# Reshaping an antibody against a plant retrotransposon protein

The target is a segment of the retrovirus-related Pol polyprotein from transposon TNT 1-94 of flowering plants. The site is mainly an acid-rich helix and the loop leading into it.

Target sequence: MTTKFEIQKFDRTNSFTLWQVKMRAVLTQQGLQKALLGKEKMPDSLTAEQKEEIDDKALTAIQLCLSDEVLREVLDEKTAAGLWLKLESLYMTKSLTNKLYLKQGLFILRMAEGTSM

Starting antibody Fv: VH: EVQLQESGPSLVKPSQTLSLTCSVTGDLVSSKSWSWIRKFPGNKLEYMGYIRLSGRAYYHPSLKSRISITRDTSKNQYYLQLNSVTTEDTATYYCASGDYDVWGAGTTVTVSS VL: DIVLTQSPATLSVTPGDSVSLSCRASQSVYKLLHWYQQKSHESPRLLIKYAKERMSGIPSRFSGSGSGTDFTLSINSVETEDFGMYFCQQLETLPTTFGGGTKLEIK

The two are predicted to dock like this:
Amino acid sequence: MTTKFEIQKFDRTNSFTLWQVKMRAVLTQQGLQKALLGKEKMPDSLTAEQKEEIDDKALTAIQLCLSDEVLREVLDEKTAAGLWLKLESLYMTKSLTNKLYLKQGLFILRMAEGTSM
Amino acid sequence: EVQLQESGPSLVKPSQTLSLTCSVTGDLVSSKSWSWIRKFPGNKLEYMGYIRLSGRAYYHPSLKSRISITRDTSKNQYYLQLNSVTTEDTATYYCASGDYDVWGAGTTVTVSS
Amino acid sequence: DIVLTQSPATLSVTPGDSVSLSCRASQSVYKLLHWYQQKSHESPRLLIKYAKERMSGIPSRFSGSGSGTDFTLSINSVETEDFGMYFCQQLETLPTTFGGGTKLEIK
């Protein structure tokens, strides 16, 4: 699993935000960063097939930097941009206030069940 | 020097499956993308699809329900499978490199009873 | 799908004539257009890539021009080996598409 620009896989035990910064740096070093914005944002000098190749390379590079458990959650994503947005949806820190701690007279802290951060 | 050569049957009956092989020499089939193109009687060229470096394929939408493009890295070949053929699939079939610089010689396939 | 319209369908010329073949796209393909020659019983031969980049081994009498929707293949002083079919191909969108061709034939 070691790449030329080795980074720690994201496995939910490390910071998603720091992992994301490092992952973007790896993609940038390989010239793949535009794939994160979608194929429509790639230069007009690239053919449709070349855009698909850049997307495939970015997609697989991101997948190789995920633990098996995380990868299983996002395995159905078919584009680098889709995968990137899905990971943000699943693992970016979310305010616990959206999970509203109920009520008057109760001071029970409820964690969001097992899906979002 | 990269070379491509198509092989397969020259005659296929309607409703059967057309299976063609492209043999690649001078390069690895895994190192590039590779396309299938056909030319109908009357000189009309149709792109059918391609296989990417990743091994994933793209198919022309009009063929998507009945086409498959695959590869075998150990044999250095890639393949076209076209199901449920009709006489309208009669054409000369070409394999080509992803940059379209290298083409096979072509193989003519007739679909007839 | 992007439609490529080639004109004329047939061009009858005498060796030594200079000719221009037209390819018009239904929407902009920028410079992502290739030109091919196909002689009888041969596979297509890539002549010009990206509208104007002549392939290695292609005689300098062949040149391409244009961008966007209007493209031209020019042959300066046609030679006898130049007769055959000429096709354009757009690579801007999948599926990539070909024009209907121009037949260059001896007058």

Residues are numbered sequentially along each chain. All structures and binding outcomes here come from computation rather than measurement.

At the start, the heavy chain faces target Glu49, Glu52, Glu53 and Asp56, while the light chain covers target Asp44 through Ala48 and reaches Gln50. Each step alters the parent sequence, meaning the best design so far.

## Light-chain T96I

Q: Is predicted binding better after T96I, or not?

A: Better, yes, and the change is kept. Threonine only grazes target Glu49, whereas the larger isoleucine rests against it, probably improving the fit.

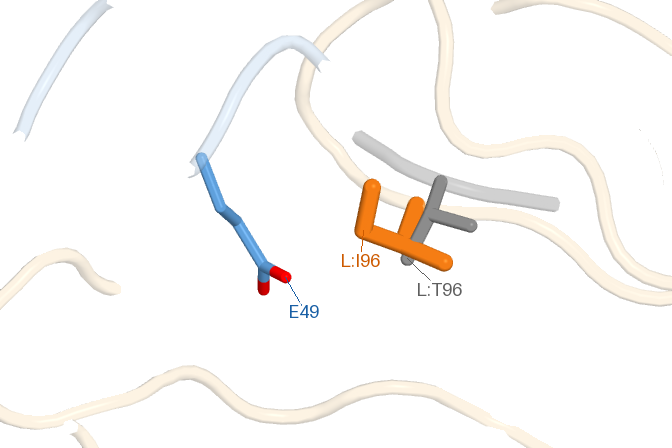
Light-chain T96I beside target Glu49, with the old side chain gray, the new one orange and the target blue. In every panel, a dashed line is a polar contact in that particular model; only those that persist from model to model count as bonds in the text.

## Heavy-chain S35D, light-chain L91W

Q: Is my colleague right that this variant is predicted to bind more poorly than the parent sequence?

A: Yes, far more poorly. The antibody adopts a different pose. Light-chain residue 91 leaves target Thr47 and Ala48 for Asp68, Leu71 and Leu75, and heavy-chain Asp35 pairs with target Arg72. Tryptophan's bulk, or an acid near target Glu49, may disfavor the original arrangement.

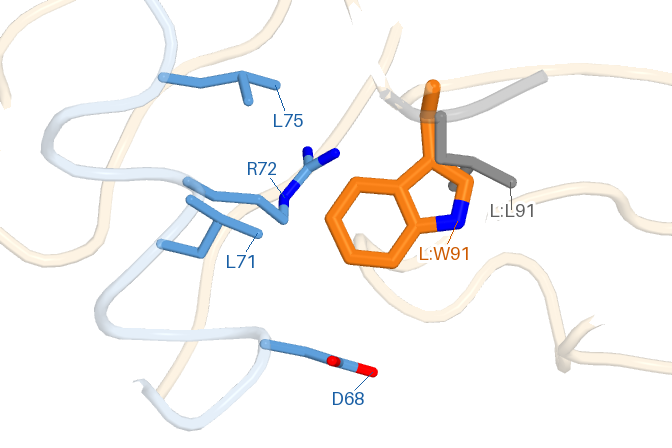
Light-chain L91W near target Asp68, Leu71, Arg72 and Leu75, with the old binder overlaid on the new pose.

## Light-chain L91I/E92G

Q: Which direction does computed affinity move with L91I/E92G?

A: Sharply downward. Isoleucine preserves the contact with target Thr47 and the backbone hydrogen bond to Ala48, and glycine, like the glutamate before it, makes little contact. Light-chain Leu32 loses target Leu46, but that hardly explains so large a drop.

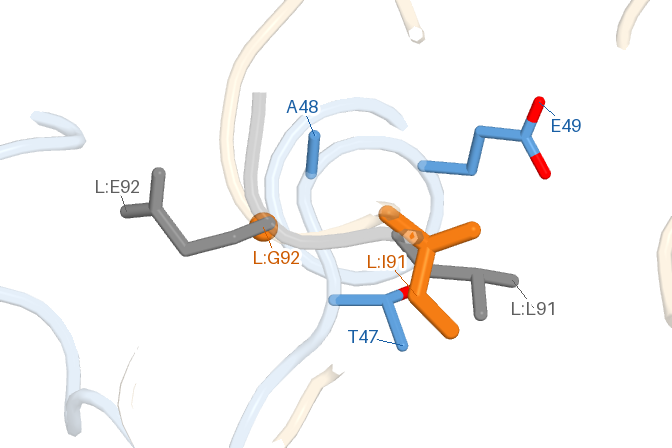
Light-chain L91I/E92G beside target Thr47, Ala48 and Glu49.

## Heavy-chain R52N/L53Q/Y100H

Q: Would you tell me whether this variant is expected to bind more tightly or more loosely?

A: Much more loosely. The pose shifts, and three interactions disappear: arginine's salt bridge to target Glu52, leucine's packing against Glu53 and tyrosine's hydrogen bond to Glu49. The replacements only skim the target, and none can be blamed alone.

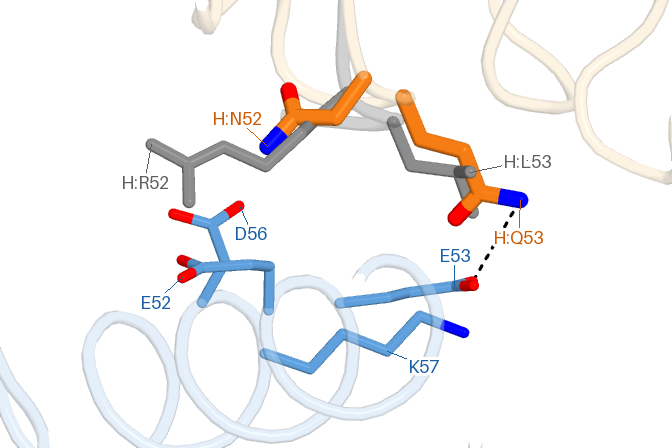
Heavy-chain R52N/L53Q beside target Glu52, Glu53, Asp56 and Lys57.

## Heavy-chain R52G/L53V, light-chain Y30K

Q: These changes would impair modelled recognition of the target. True?

A: Not true; it improves, and all three carry forward. Glycine gives up the salt bridge to target Glu52, but target Glu53 gains hydrogen bonds from heavy-chain Tyr50 and the backbone of heavy-chain Val53. Light-chain Lys30 keeps tyrosine's contact with target Asp44 and adds a salt bridge, despite lying near target Lys51. The credit cannot be divided among them.

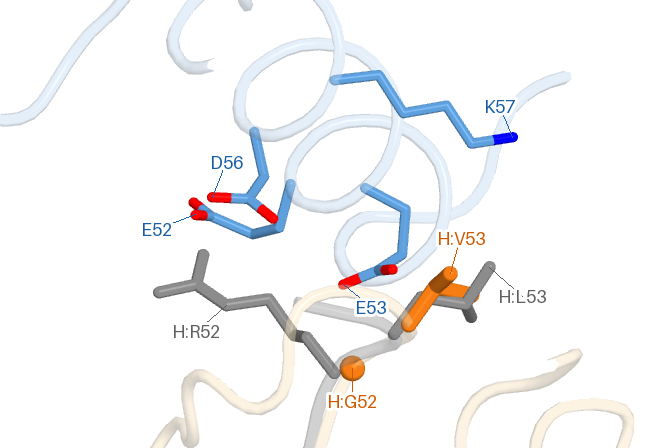
Heavy-chain R52G/L53V beside target Glu52, Glu53, Asp56 and Lys57.

## Heavy-chain G98K, light-chain L91H

Q: Is predicted binding better after this pair, or not?

A: It's far worse. Lysine forms a salt bridge with target Glu53 and histidine adds a hydrogen bond to target Glu49, but heavy-chain Tyr47 and Tyr50 lose their hold on Glu49. The new polar contacts seem to displace more valuable ones.

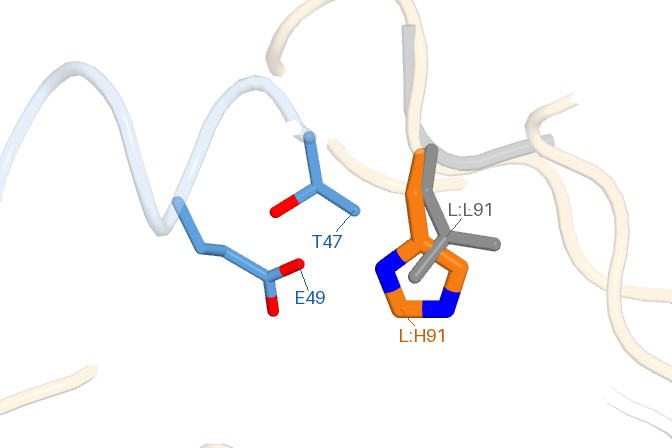
Light-chain L91H beside target Thr47 and Glu49.

## Heavy-chain V53K

Q: My colleague thinks V53K weakens computed binding. Is that so?

A: No, it is comparable, and valine stays. Both residues bond to target Glu53 through their backbone, and lysine finds no salt bridge, which may explain the tie.

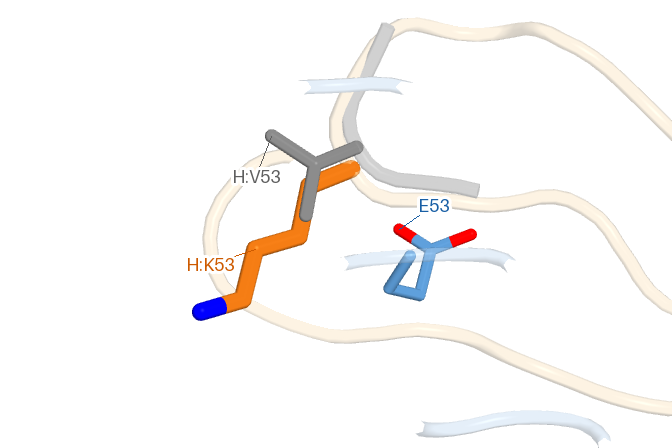
Heavy-chain V53K beside target Glu53.

## Light-chain L32E

Q: Which way does predicted affinity move with L32E?

A: Steeply downward. Leucine lies against target Ser45, Leu46 and Thr47, whereas the glutamate variant cannot be placed reliably. Losing a nonpolar surface and adding negative charge near target Asp44 are plausible causes.

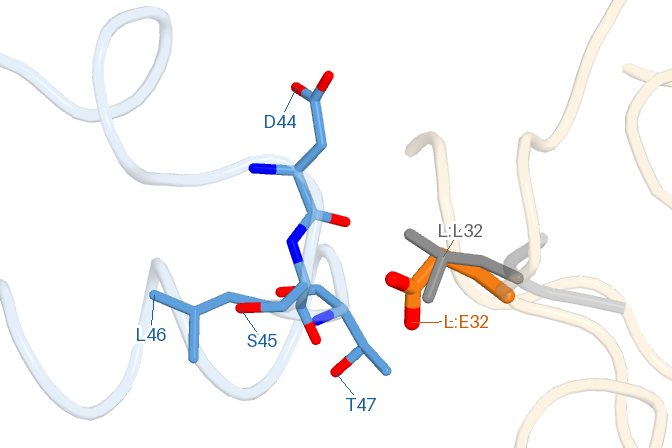
Light-chain L32E with target Asp44, Ser45, Leu46 and Thr47.

## Heavy-chain Y50M, light-chain Y50H/T93P

Q: Could you say whether modelled binding is tighter or looser than for the parent sequence?

A: Far looser. Methionine touches target Glu49 and Glu52 but lacks tyrosine's hydrogen bond to Glu53. Histidine lets go of target Thr47, and proline, like threonine, only brushes Ala48. New contacts, including a salt bridge from light-chain Glu92 to target Lys51, do not compensate.

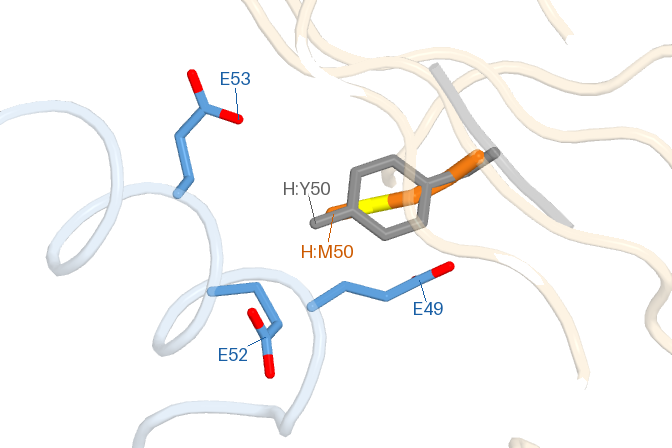
Heavy-chain Y50M beside target Glu49, Glu52 and Glu53.

## Light-chain L32H

Q: L32H would impair predicted recognition. True?

A: True. Histidine hydrogen-bonds to the backbone of target Asp44 and Ser45, but of leucine's packing partners it keeps only Thr47. This loop appears to prefer nonpolar coverage.

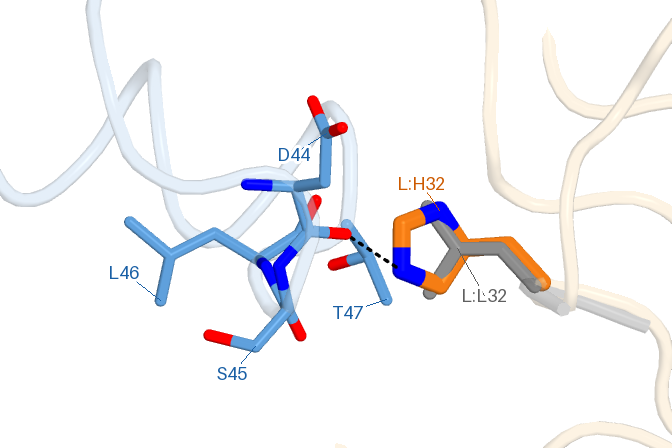
Light-chain L32H beside target Asp44, Ser45, Leu46 and Thr47.

## Heavy-chain S54R/A57T

Q: Is computed binding better after S54R/A57T, or not?

A: Better, yes, and both are kept. Arginine trades serine's hydrogen bond to target Asp56 for packing against Lys57, while threonine, like alanine, makes no lasting contact. Heavy-chain Arg56 gains a salt bridge to target Asp55 and a hydrogen bond to the Glu52 backbone. These gains may outweigh its approach to target Lys39 and the loss of contact between light-chain Ile96 and target Glu49.

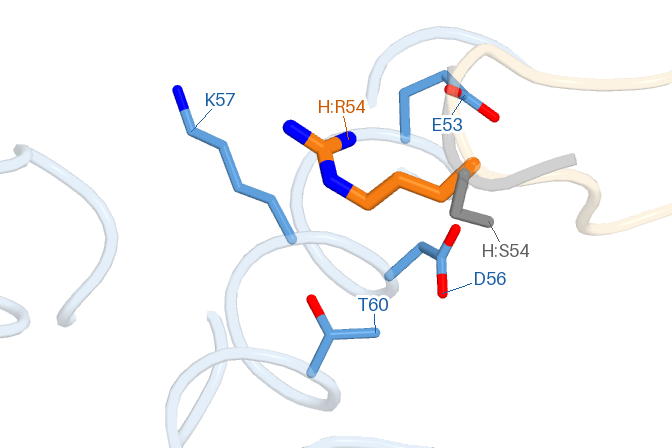
Heavy-chain S54R beside target Glu53, Asp56, Lys57 and Thr60.

## Heavy-chain Y50S/Y100L, light-chain Y50H

Q: Is it true, as my colleague thinks, that this variant has poorer predicted binding?

A: Yes, much poorer, and no dependable pose emerges. The heavy-chain tyrosines cover target Glu49, Glu52 and Glu53, and the light-chain one covers Thr47. Replacing all three probably removes too much of the interface.

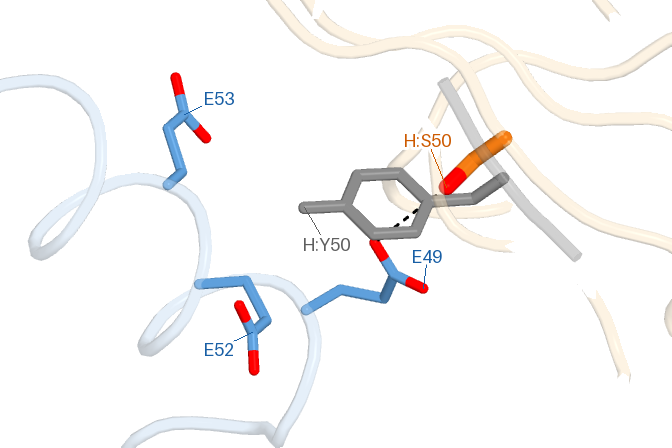
Heavy-chain Y50S with target Glu49, Glu52 and Glu53.

## Heavy-chain Y50H

Q: Where does expected affinity go with Y50H?

A: Downward. The smaller ring still meets target Glu49 but loses Glu52 and Glu53, including the hydrogen bond. Heavy-chain Tyr47 also releases target Glu49. New packing by heavy-chain Val53 and light-chain Ile96 does not make up the difference.

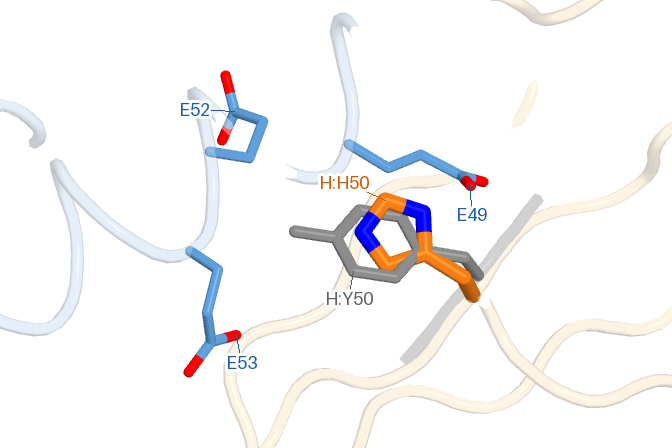
Heavy-chain Y50H beside target Glu49, Glu52 and Glu53.

## Heavy-chain Y50L

Q: Would you tell me whether Y50L is predicted to bind more tightly or more loosely?

A: More loosely. Leucine likewise keeps only target Glu49. Heavy-chain Tyr47 holds its contacts this time, suggesting that the lost reach to target Glu52 and Glu53 matters in itself.

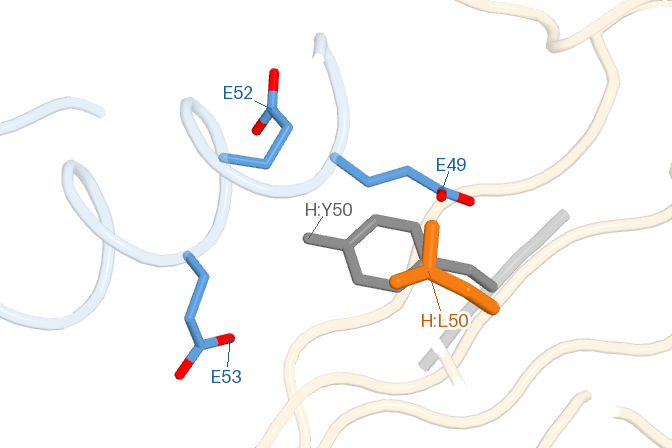
Heavy-chain Y50L beside target Glu49, Glu52 and Glu53.

## Heavy-chain Y50L/Y100P

Q: Y50L/Y100P would impair modelled recognition. True?

A: True, severely. Leucine again holds only target Glu49, and proline makes no stable contact. Target Glu49 loses hydrogen bonds from heavy-chain Tyr47 and Tyr100, gaining one from heavy-chain Ser33, and target Glu53 loses its bond to heavy-chain Val53. The drop exceeds that of Y50L alone, implicating Y100P.

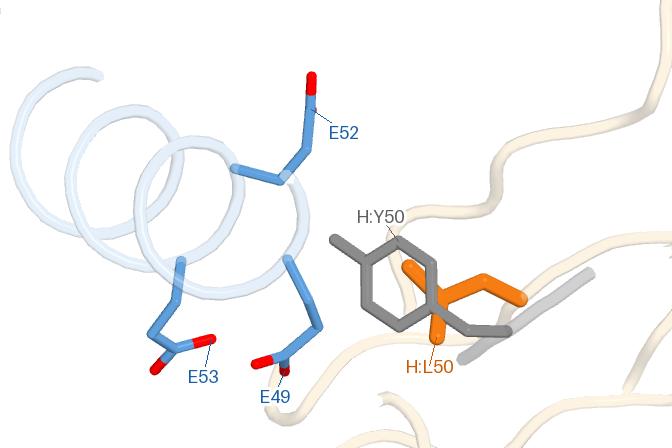
Heavy-chain Y50L in the double variant, beside target Glu49, Glu52 and Glu53.

## Heavy-chain R54S, light-chain L32H/E53D

Q: Is predicted binding better after these changes, or not?

A: It's much worse. Serine regains target Asp56 but gives up Lys57, and heavy-chain Tyr50 loses target Glu53. The aspartate, like the glutamate it replaces, has no steady partner. Histidine retains the loop packing here and bonds to the target Ser45 backbone, so lost loop coverage cannot explain this result.

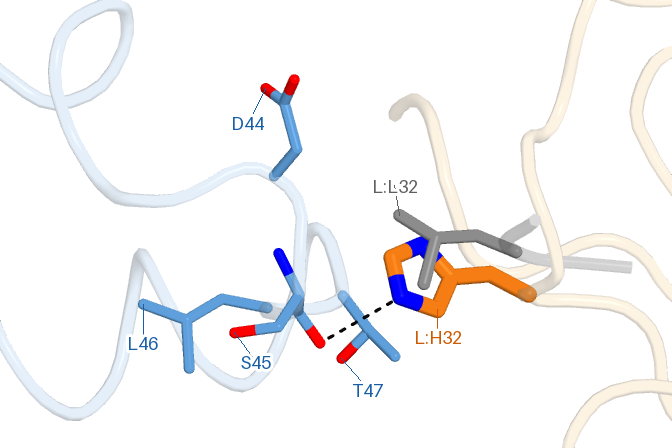
Light-chain L32H in the triple variant, beside target Asp44, Ser45, Leu46 and Thr47.

## The resulting design

The best design combines heavy-chain R52G/L53V/S54R/A57T with light-chain Y30K/T96I. It is predicted to bind far better than the start, with a confidently modelled interface.

Final sequence: VH: EVQLQESGPSLVKPSQTLSLTCSVTGDLVSSKSWSWIRKFPGNKLEYMGYIGVRGRTYYHPSLKSRISITRDTSKNQYYLQLNSVTTEDTATYYCASGDYDVWGAGTTVTVSS VL: DIVLTQSPATLSVTPGDSVSLSCRASQSVKKLLHWYQQKSHESPRLLIKYAKERMSGIPSRFSGSGSGTDFTLSINSVETEDFGMYFCQQLETLPITFGGGTKLEIK

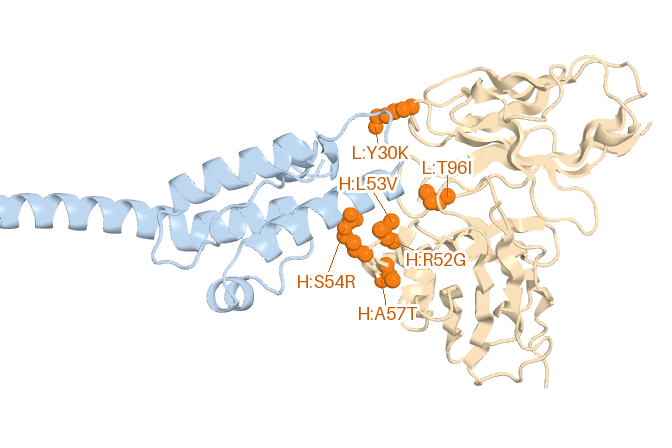
The final complex, with the target pale blue, the binder pale orange and the changed side chains as orange spheres.

## What this target wants

Along the acidic helix, the predictions favor tyrosines, which can both pack and donate hydrogen bonds. Heavy-chain Tyr47 and Tyr100 hold target Glu49, and heavy-chain Tyr50 spans target Glu49, Glu52 and Glu53. Heavy-chain Arg56 supplies positive charge to target Glu52, Asp55 and Asp56. Heavy-chain position 53 works through its backbone and accepts valine or lysine.

Around the loop, they favor mostly nonpolar packing, with light-chain Leu32, Tyr50, Leu91 and Leu94 covering target Ser45 through Ala48. Isoleucine is preferred to threonine at light-chain position 96.

They argue against polar replacements for light-chain Leu32 and smaller residues in place of heavy-chain Tyr50 or Tyr100. Every variant altering light-chain Leu91 also fares badly, though each carries another change. An extra salt bridge or hydrogen bond is no guarantee of better predicted binding, especially when the tyrosine contacts are lost.